# Side-chain swaps in a minibinder against UPF0225 protein FO059_15815

The target, UPF0225 protein FO059_15815 from Actinomycetota (possibly one domain of it): MDDQSPLDASAPCPCGFGPAYGECCGRFLGAAGGEPTAAPTAEKLMRSRYTAFVAGDAGHLLRTWHPDTRPRSLTLDPEVQWTRLTVLATTGGGLLEQTGTVEFVAQYRTRGPDGSLQRGRQHEHSRFVRVGGEWVYLDAEPSAS

The starting minibinder, 74 residues long: SPDARRALREVARDAYRLALRVARRLLARGEVSSVEELREEVHRRVRRRLMPKYGFMAMGVMYEIVERVVRAVA

A model of the two together, with the target as the first chain:
């Protein structure tokens, strides 16, 4: 069940950082109807991209994707419901840096062929770089093994 | 960069080959009873295989590739 309704600005942000969506990832996705602001760190960009997957916001994902790894078009799988993000570690990615990584676990649910609820998780180490001064997603390393 | 573009092509190739293999096997074995069931199961299997390997980069390309494969075999 993919409902791509806009996220409620007063609800907790899906990224789990703490503030309400409008004061958290919504600033980077443009929740208040104003121009979205650029994420200042790789971690905040990564959290905003997770929230974009939750919201079905392919535009944000494409805008924040490195040009060399960006697909020509993007359709998000409506059967995947993202349920939780846990950031485990970062390297670099700060205000004055040009590269960074974010290690995280994203949990999700899908419906199996027998109608049962199936849970999944993605453990990922994502790489980020600046292009034109703004953080973008470059690619990911899968977890070890 | 050339390495990044190669990685994207690699994801796309793996998604196409896997989707085709899965779809043909499901049809040959009669394991699905509708195009919708075929589509759902191919998406599930491709996601389970490619997400650990390529991470969220796979999410960017694999959906459309699976859709094309299912249309072609159904």
């Amino acid at each position: 069940m993919d409902d791509q309704s806009p996220l409620d600005a007063s609800a907790p942000c899906p990224c789990g950082f703490g503030p309400a969506y409008g004061e958290c990832c919504g600033r980077f996705l443009g929740a208040a109807g104003g121009e979205p602001t650029a994420a200042p760190t790789a971690e905040k960009l990564m959290r905003s991209r997770y929230t974009a997957f939750v919201a079905g916001d392919a535009g944000h994902l494409l805008r924040t994707w490195h040009p060399d790894t960006r697909p020509r078009s993007l359709t998000l799988d409506p059967e995947v419901q993202w349920t939780r993000l846990t950031v485990l570690a970062t390297t670099g990615g700060g205000l004055l840096e040009q590269t960074g990584t974010v290690e995280f676990v994203a949990q999700y649910r899908t419906r199996g062929p027998d109608g049962s609820l199936q849970r999944g998780r993605q453990h990922e180490h994502s790489r980020f770089v600046r292009v034109g001064g703004e953080w973008v997603y470059l690619d990911a390393e899968p977890s070890a093994s | 960069s050339p390495d990044a573009r190669r990685a994207l092509r690699e994801v796309a190739r793996d998604a196409y080959r896997l989707a085709l293999r899965v779809a043909r096997r499901l049809l040959a074995r009669g394991e699905v009873s509708s195009v919708e069931e075929l589509r759902e199961e191919v998406h599930r299997r491709v996601r389970r295989r490619l997400m650990p390997k390529y991470g969220f980069m796979a999410m960017g390309v694999m959906y459309e590739i699976v859709e094309r494969v299912v249309r072609a075999v159904a």

The target site combines aromatic residues, including Phe53, Trp82 and Phe104, with loops carrying the acidic Asp68, Asp77 and Asp139. The binder faces it with three helices. All structures and outcomes here are a prediction model's estimates, presumably reasonable but not measured.

## p.Tyr63Asp

Q: What happens when aspartate replaces the binder's Tyr63 in helix 3?

A: The design scores far below the start. Tyr63 rests against target Thr75, Asp77 and Pro78, and losing its ring may remove support that this version needs. The model cannot place the variant reliably, so the cause is uncertain.

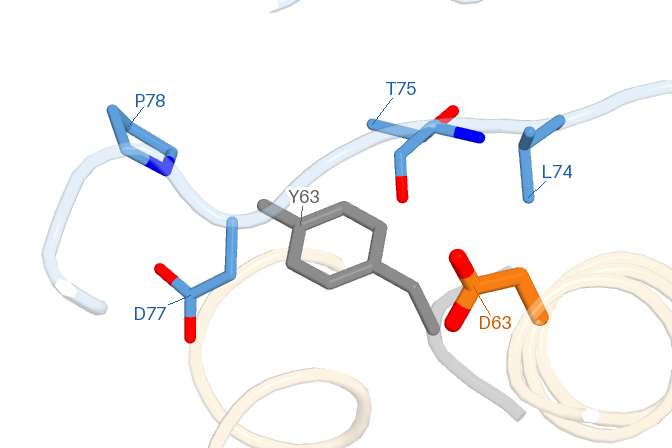
The p.Tyr63Asp swap near target Thr75, Asp77 and Pro78, with the old side chain gray, the new one orange and target residues blue. Here and below, any dashes link polar atoms that lie close in one sampled model; some don't hold up in repeat predictions, and the text doesn't count them.

## p.Arg47Lys and p.Phe56Arg

Q: How do lysine in helix 2 and arginine in helix 3 fare together?

A: Predicted binding is reduced relative to the start. Binder Arg47 forms a salt bridge with target Asp77, while binder Phe56 nestles among target Phe53, Trp82 and Phe104. A charge probably suits that aromatic patch poorly, but no dependable pose emerges and neither swap is tested alone.

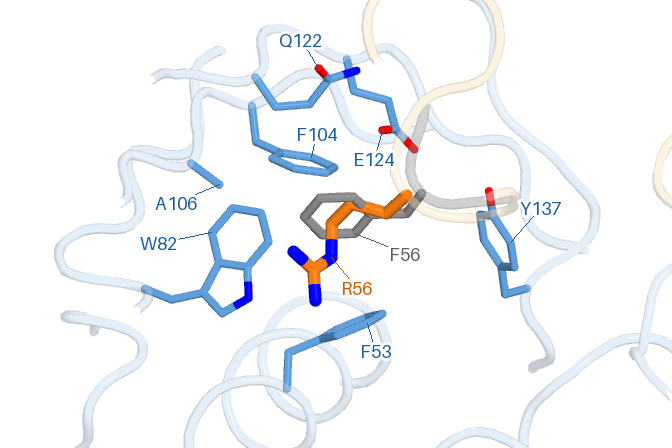
The p.Phe56Arg swap, laid onto the earlier pose, among target Phe53, Trp82 and Phe104.

## p.Met51Arg

Q: What does arginine do at position 51 of helix 2?

A: By the model, this design is far less likely to bind than the start. Binder Met51 touches target Gln122 and makes a backbone hydrogen bond to it. Arginine may be hard to accommodate in this arrangement, though the variant's placement is too uncertain to tell.

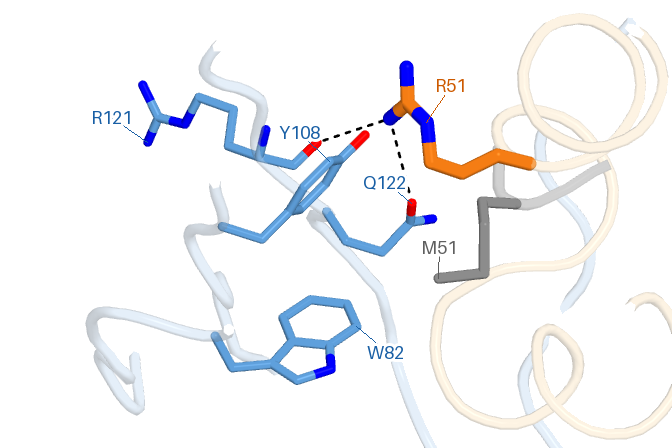
The p.Met51Arg swap beside target Trp82, Tyr108, Arg121 and Gln122.

## p.Ala7Arg

Q: What does arginine do at position 7 of helix 1?

A: Predicted binding is greatly improved, and this design becomes the running best. Alanine has no steady contact, whereas arginine reaches target Asp139 for a salt bridge and hydrogen-bonds to the Ala140 backbone. These gains apparently outweigh the nearby positive charge of target Arg127. Binder Met59 also picks up target Trp82.

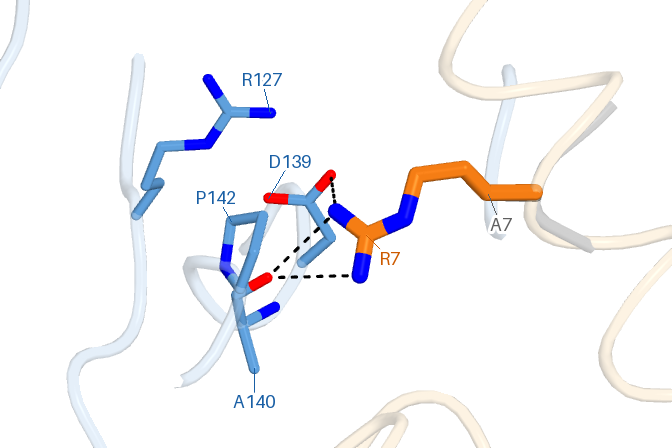
The p.Ala7Arg swap near target Arg127, Asp139 and Ala140.

## p.Met59His and p.Tyr63Asp

Q: What follows when helix 3 takes both histidine and aspartate?

A: The design scores far below the running best. Binder Met59 lies against target Phe53 and Trp82, and binder Tyr63 against the loop around target Asp77. Both swaps reduce nonpolar surface, which may matter, but there is no trustworthy pose to confirm it.

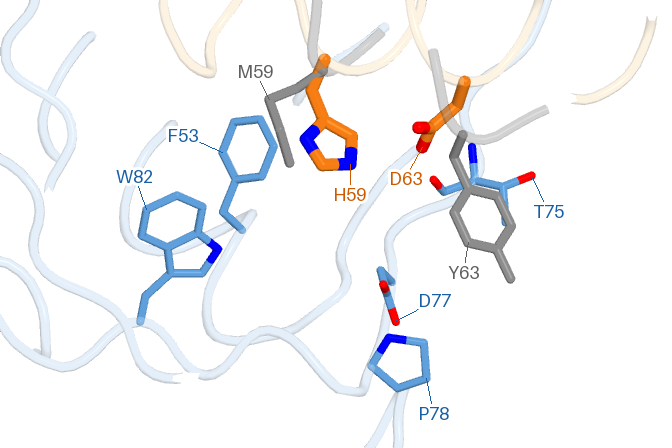
The p.Met59His and p.Tyr63Asp swaps with target Phe53, Thr75, Asp77 and Trp82.

## p.Met59His

Q: And the histidine swap by itself?

A: Predicted binding is sharply reduced. Histidine keeps methionine's partners, target Phe53 and Trp82, and adds Asp77 and Val80. However, binder Met57 loses its contact with target Thr69 and its backbone hydrogen bond to target Tyr137, suggesting that in this setting the ring unsettles its neighbours.

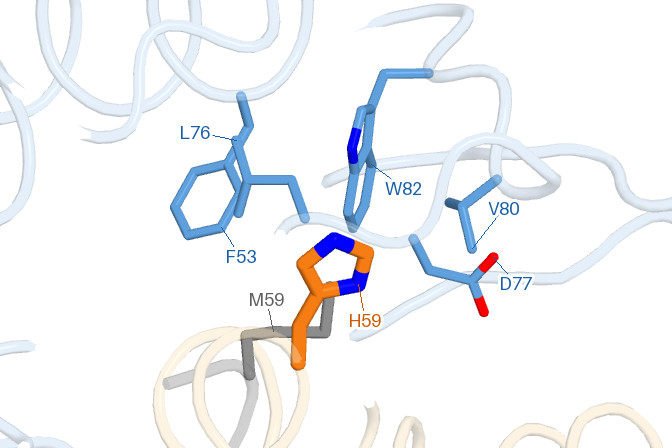
The p.Met59His swap among target Phe53, Asp77, Val80 and Trp82.

## p.Arg5Ala and p.Leu8Met

Q: How does helix 1 respond to alanine at 5 and methionine at 8?

A: The pair scores far below the running best. Alanine gives up arginine's salt bridge to target Asp68, while methionine keeps leucine's contact with target Thr69. Binder Met57 loses that same threonine. The missing bridge is a plausible cause, though it is not isolated.

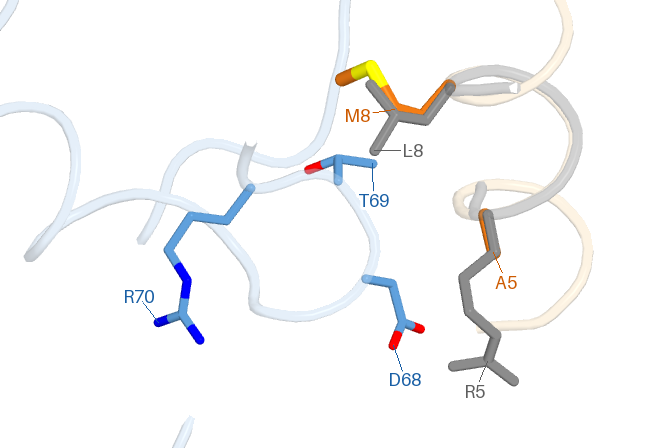
The p.Arg5Ala and p.Leu8Met swaps beside target Asp68, Thr69 and Arg70.

## p.Asp3Leu

Q: What if leucine replaces the aspartate near the beginning of helix 1?

A: The model finds this design much less likely to bind. Neither residue touches the target steadily, and binder Arg7 merely moves away from target Arg127, so the contacts do not explain the result. Aspartate often stabilizes a helix's first turn, which might matter here.

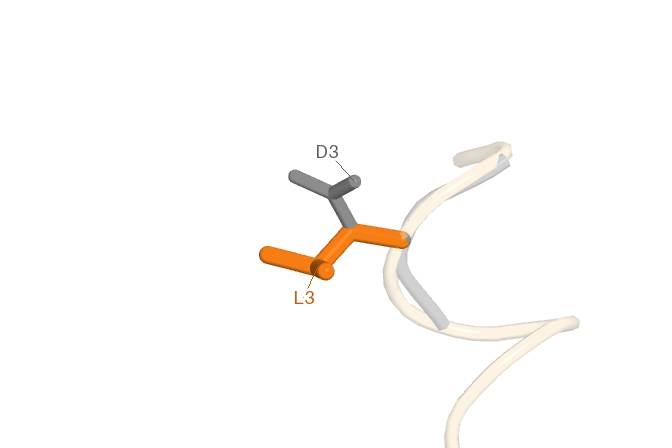
The p.Asp3Leu swap, with no target residue close enough to draw.

## p.Leu8Phe

Q: How does an aromatic ring fare at position 8 of helix 1?

A: It scores far below the running best. Leucine meets target Thr69, but phenylalanine meets Pro71 instead. Hydrogen bonds from binder Met57 to target Tyr137 and from binder Glu64 to target Ser73 disappear, so the rigid ring may disturb the seating of helix 3.

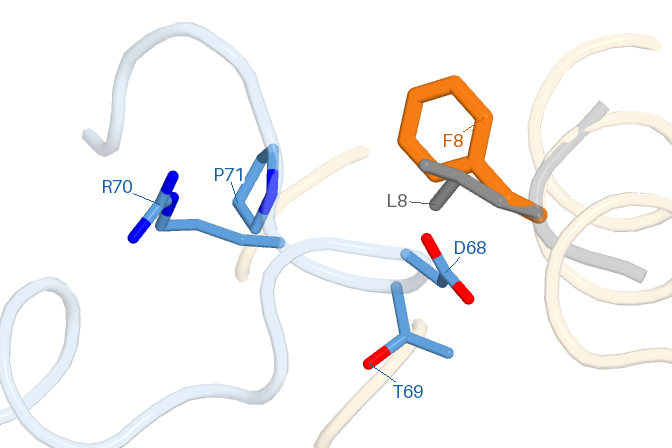
The p.Leu8Phe swap near target Thr69 and Pro71.

## p.Phe56Trp and p.Tyr63Asp

Q: What comes of pairing tryptophan at 56 with aspartate at 63 in helix 3?

A: Predicted binding is improved, and both swaps join Arg7 in the running best. The pose shifts. Tryptophan keeps target Phe53 and Phe104, leaves Trp82, and reaches Met46, Arg49 and Tyr137. Aspartate hydrogen-bonds to target Ser73 and Thr75 and to the backbone of Leu74 and Thr75. Since p.Tyr63Asp alone scores far below the start, its fit probably depends on the new context.

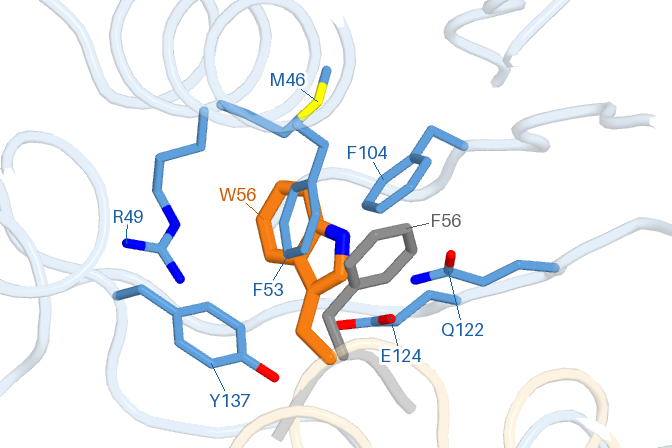
The p.Phe56Trp swap among target Met46, Arg49, Phe53, Phe104 and Tyr137.

## p.Ala4Ile and p.Asp63Glu

Q: What do larger side chains do at these positions in helices 1 and 3?

A: The design scores far below the running best. Isoleucine retains target Asp139 but loses Leu138, and binder Ser1 and Arg5 let go of target Asp68. Glutamate holds target Thr75 but lacks the hydrogen bonds to Ser73 and Leu74. Either side chain may be too large for its place.

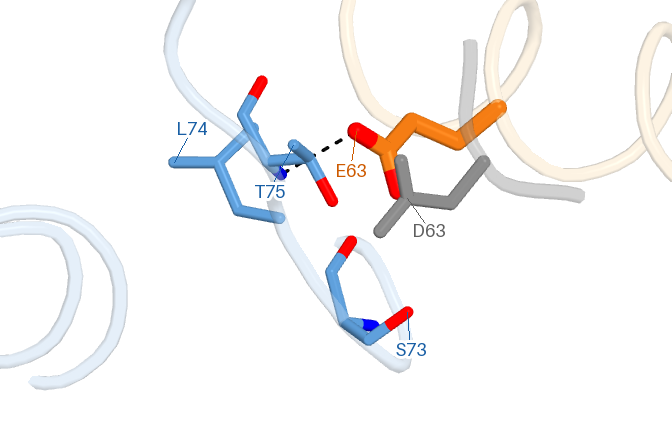
The p.Asp63Glu swap beside target Ser73, Leu74 and Thr75.

## p.Met57Arg and p.Asp63Ala

Q: How does helix 3 fare with arginine at 57 and alanine at 63?

A: Binding becomes far less likely, by the model. Binder Met57 lies against target Tyr137, Asp139 and Ala140, and alanine cannot reproduce the side-chain hydrogen bonds of binder Asp63. Either change could be responsible, and the variant has no reliable placement.

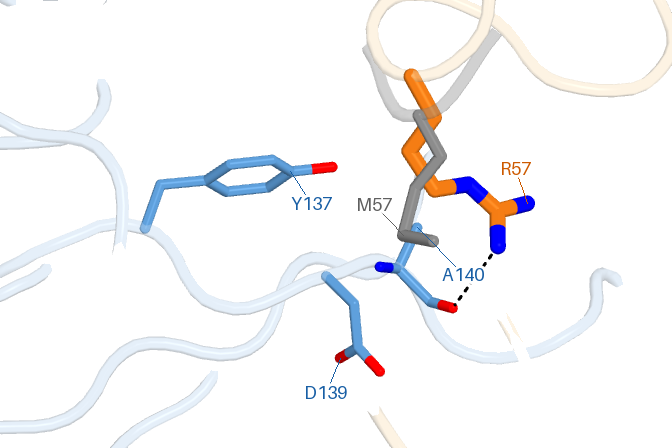
The p.Met57Arg swap near target Tyr137, Asp139 and Ala140.

## p.Ser1Arg and p.Leu8Met

Q: What about arginine at the binder's tip, with methionine in helix 1?

A: Predicted binding is essentially unchanged, and neither swap is kept. Arginine preserves the backbone hydrogen bond to target Asp68 and adds contact with Val129 and Leu138. Methionine, like leucine, touches target Thr69. Even new salt bridges elsewhere bring no evident advantage.

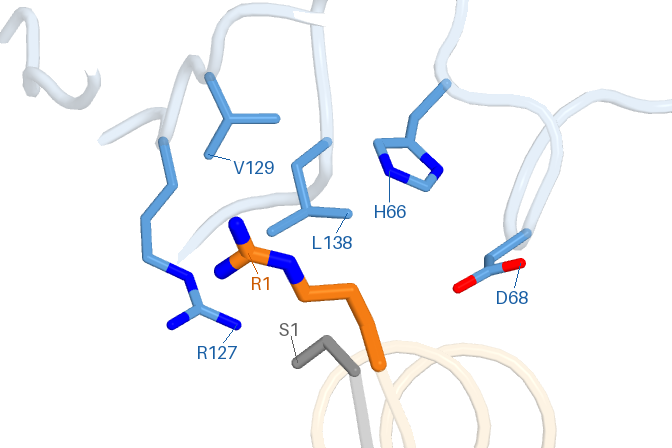
The p.Ser1Arg swap near target Asp68, Val129 and Leu138.

## p.Met51Arg and p.Trp56Pro

Q: What happens with arginine in helix 2 and proline in helix 3?

A: The design scores about level with the running best and is not carried forward. It adopts a different pose. Proline sits against target Val80, Trp82 and Tyr108, away from tryptophan's pocket. Arginine loses methionine's contact with target Trp82 but forms salt bridges to Asp77 and Glu79, which may compensate for the vacated pocket.

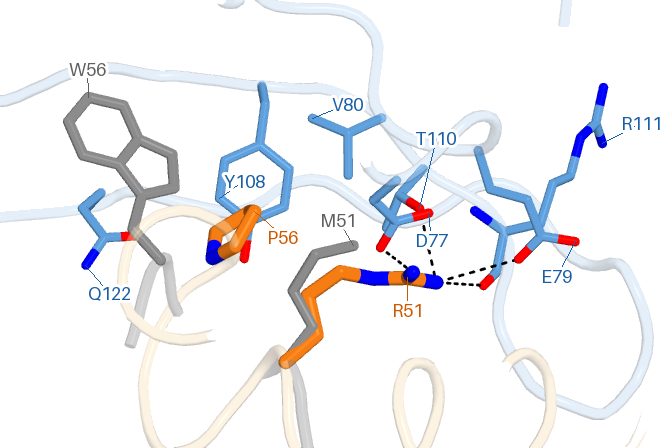
The p.Trp56Pro and p.Met51Arg swaps, with the old binder laid onto the new pose, near target Asp77, Glu79, Val80 and Tyr108.

## p.Arg7Ile and p.Pro52Leu

Q: How do branched nonpolar residues fare at these sites in helices 1 and 2?

A: Predicted binding is greatly reduced. In the running best, binder Arg7 only grazes target Asp139 to Glu141, and binder Pro52 brushes target Tyr108 and Arg121. Lost charge attraction or an altered helix shape might matter, but such light contacts and an unresolved pose explain little.

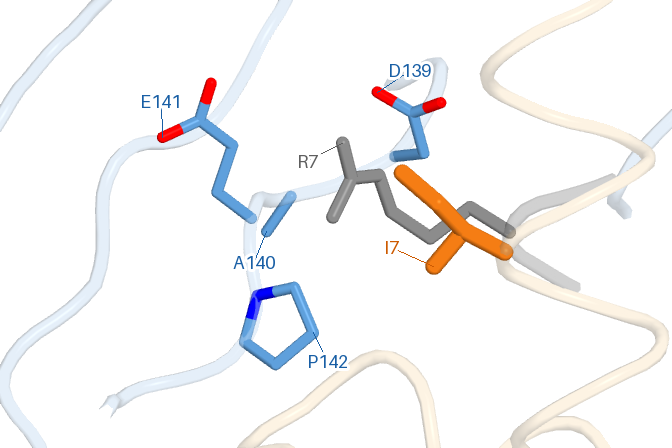
The p.Arg7Ile swap beside target Asp139, Ala140 and Glu141.

## p.Arg7Leu and p.Gly60Tyr

Q: What if leucine enters helix 1 and tyrosine enters helix 3?

A: This design scores far below the running best, with no convincing pose. Binder Gly60 lies just within reach of target Trp65, Pro71, Ser73 and Leu74, perhaps leaving no room for a ring. Removing the charge at 7 may also contribute.

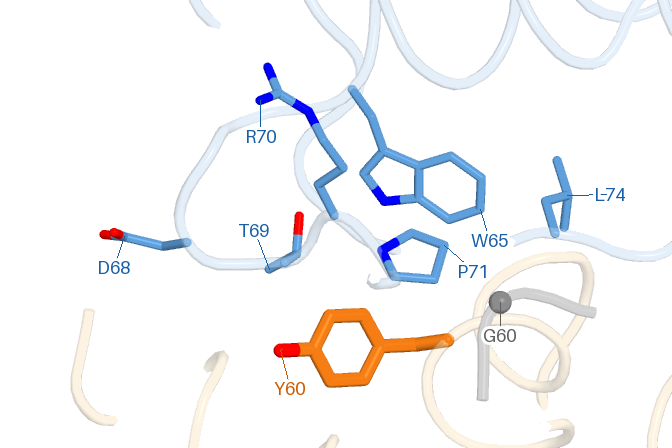
The p.Gly60Tyr swap among target Trp65, Pro71 and Leu74.

## p.Arg47Leu and p.Met59His

Q: What do leucine in helix 2 and histidine in helix 3 do together?

A: The model rates the design more likely to bind, making it the running best. Leucine gives up the salt bridge to target Asp77. Histidine keeps target Phe53, adds Trp82 and hydrogen-bonds to Gln122, while binder Met51 gains target Val80 and Gln122. Histidine's polar ring seems to suit this setting better than the earlier one, though neither swap can take sole credit.

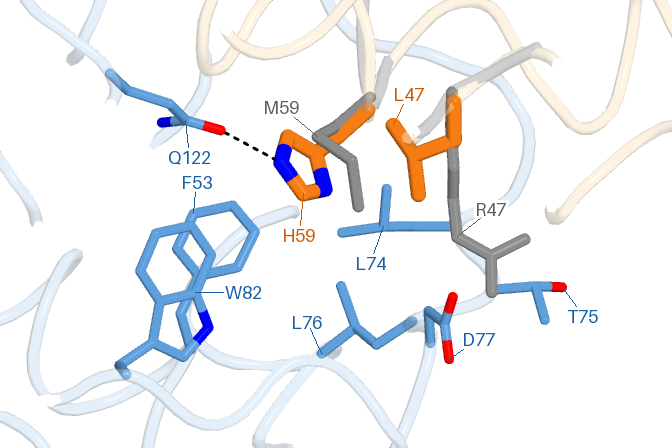
The p.Met59His and p.Arg47Leu swaps with target Phe53, Asp77, Trp82 and Gln122.

## p.Lys53Thr and p.Met57Tyr

Q: What do threonine in helix 2 and tyrosine in helix 3 do together?

A: The design scores far below the running best. Threonine loses lysine's contact with target Pro142 and its backbone hydrogen bond with Ser143. Tyrosine keeps target Asp139, trades Ala140 for Thr69 and bonds to the Leu138 backbone, while binder Arg7 loses its bridge to target Glu141. Together, the swaps may loosen the modelled hold on the target's tail.

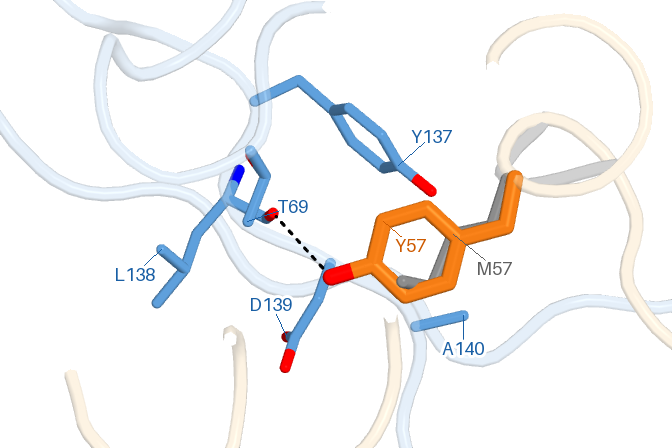
The p.Met57Tyr swap near target Thr69, Leu138 and Asp139.

## The overall best design

The top-ranked design carries p.Ala7Arg, p.Arg47Leu, p.Phe56Trp, p.Met59His and p.Tyr63Asp, and scores far above the start with a confidently predicted interface.

Its sequence: SPDARRRLREVARDAYRLALRVARRLLARGEVSSVEELREEVHRRVLRRLMPKYGWMAHGVMDEIVERVVRAVA

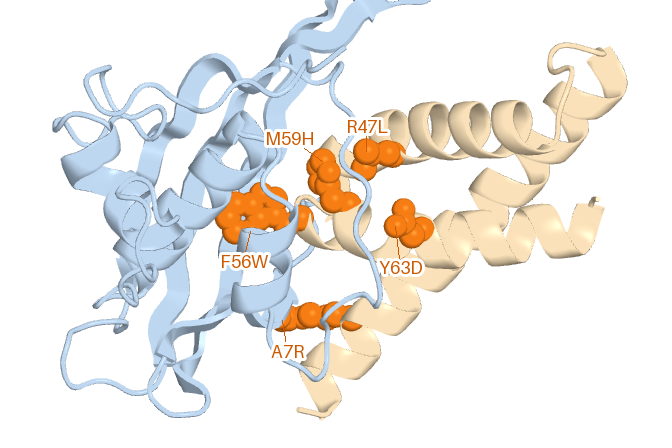
The whole final complex, with the target pale blue, the binder pale orange and side chains that differ from the start as orange spheres.

## What this target wants from a binder

In helix 3, the predictions favor tryptophan at 56 against target Phe53, Phe104 and Tyr137, paired with a short hydrogen-bond acceptor, aspartate, at 63 for the target's Ser73 to Thr75 loop. Histidine at 59 is favored in that setting alongside leucine at 47. In helix 1, they favor arginines at 5 and 7 facing target Asp68, Asp139 and Glu141, and leucine or methionine at 8. Binder Met51, Lys53 and Met57 supply further packing.

The predictions disfavor phenylalanine at binder position 8, leucine at 3, and Asp63, His59 or Arg51 introduced alone. Paired swaps also suggest, less firmly, avoiding bulk at 4 and 60, nonpolar residues at 7, and arginine at 56 or 57.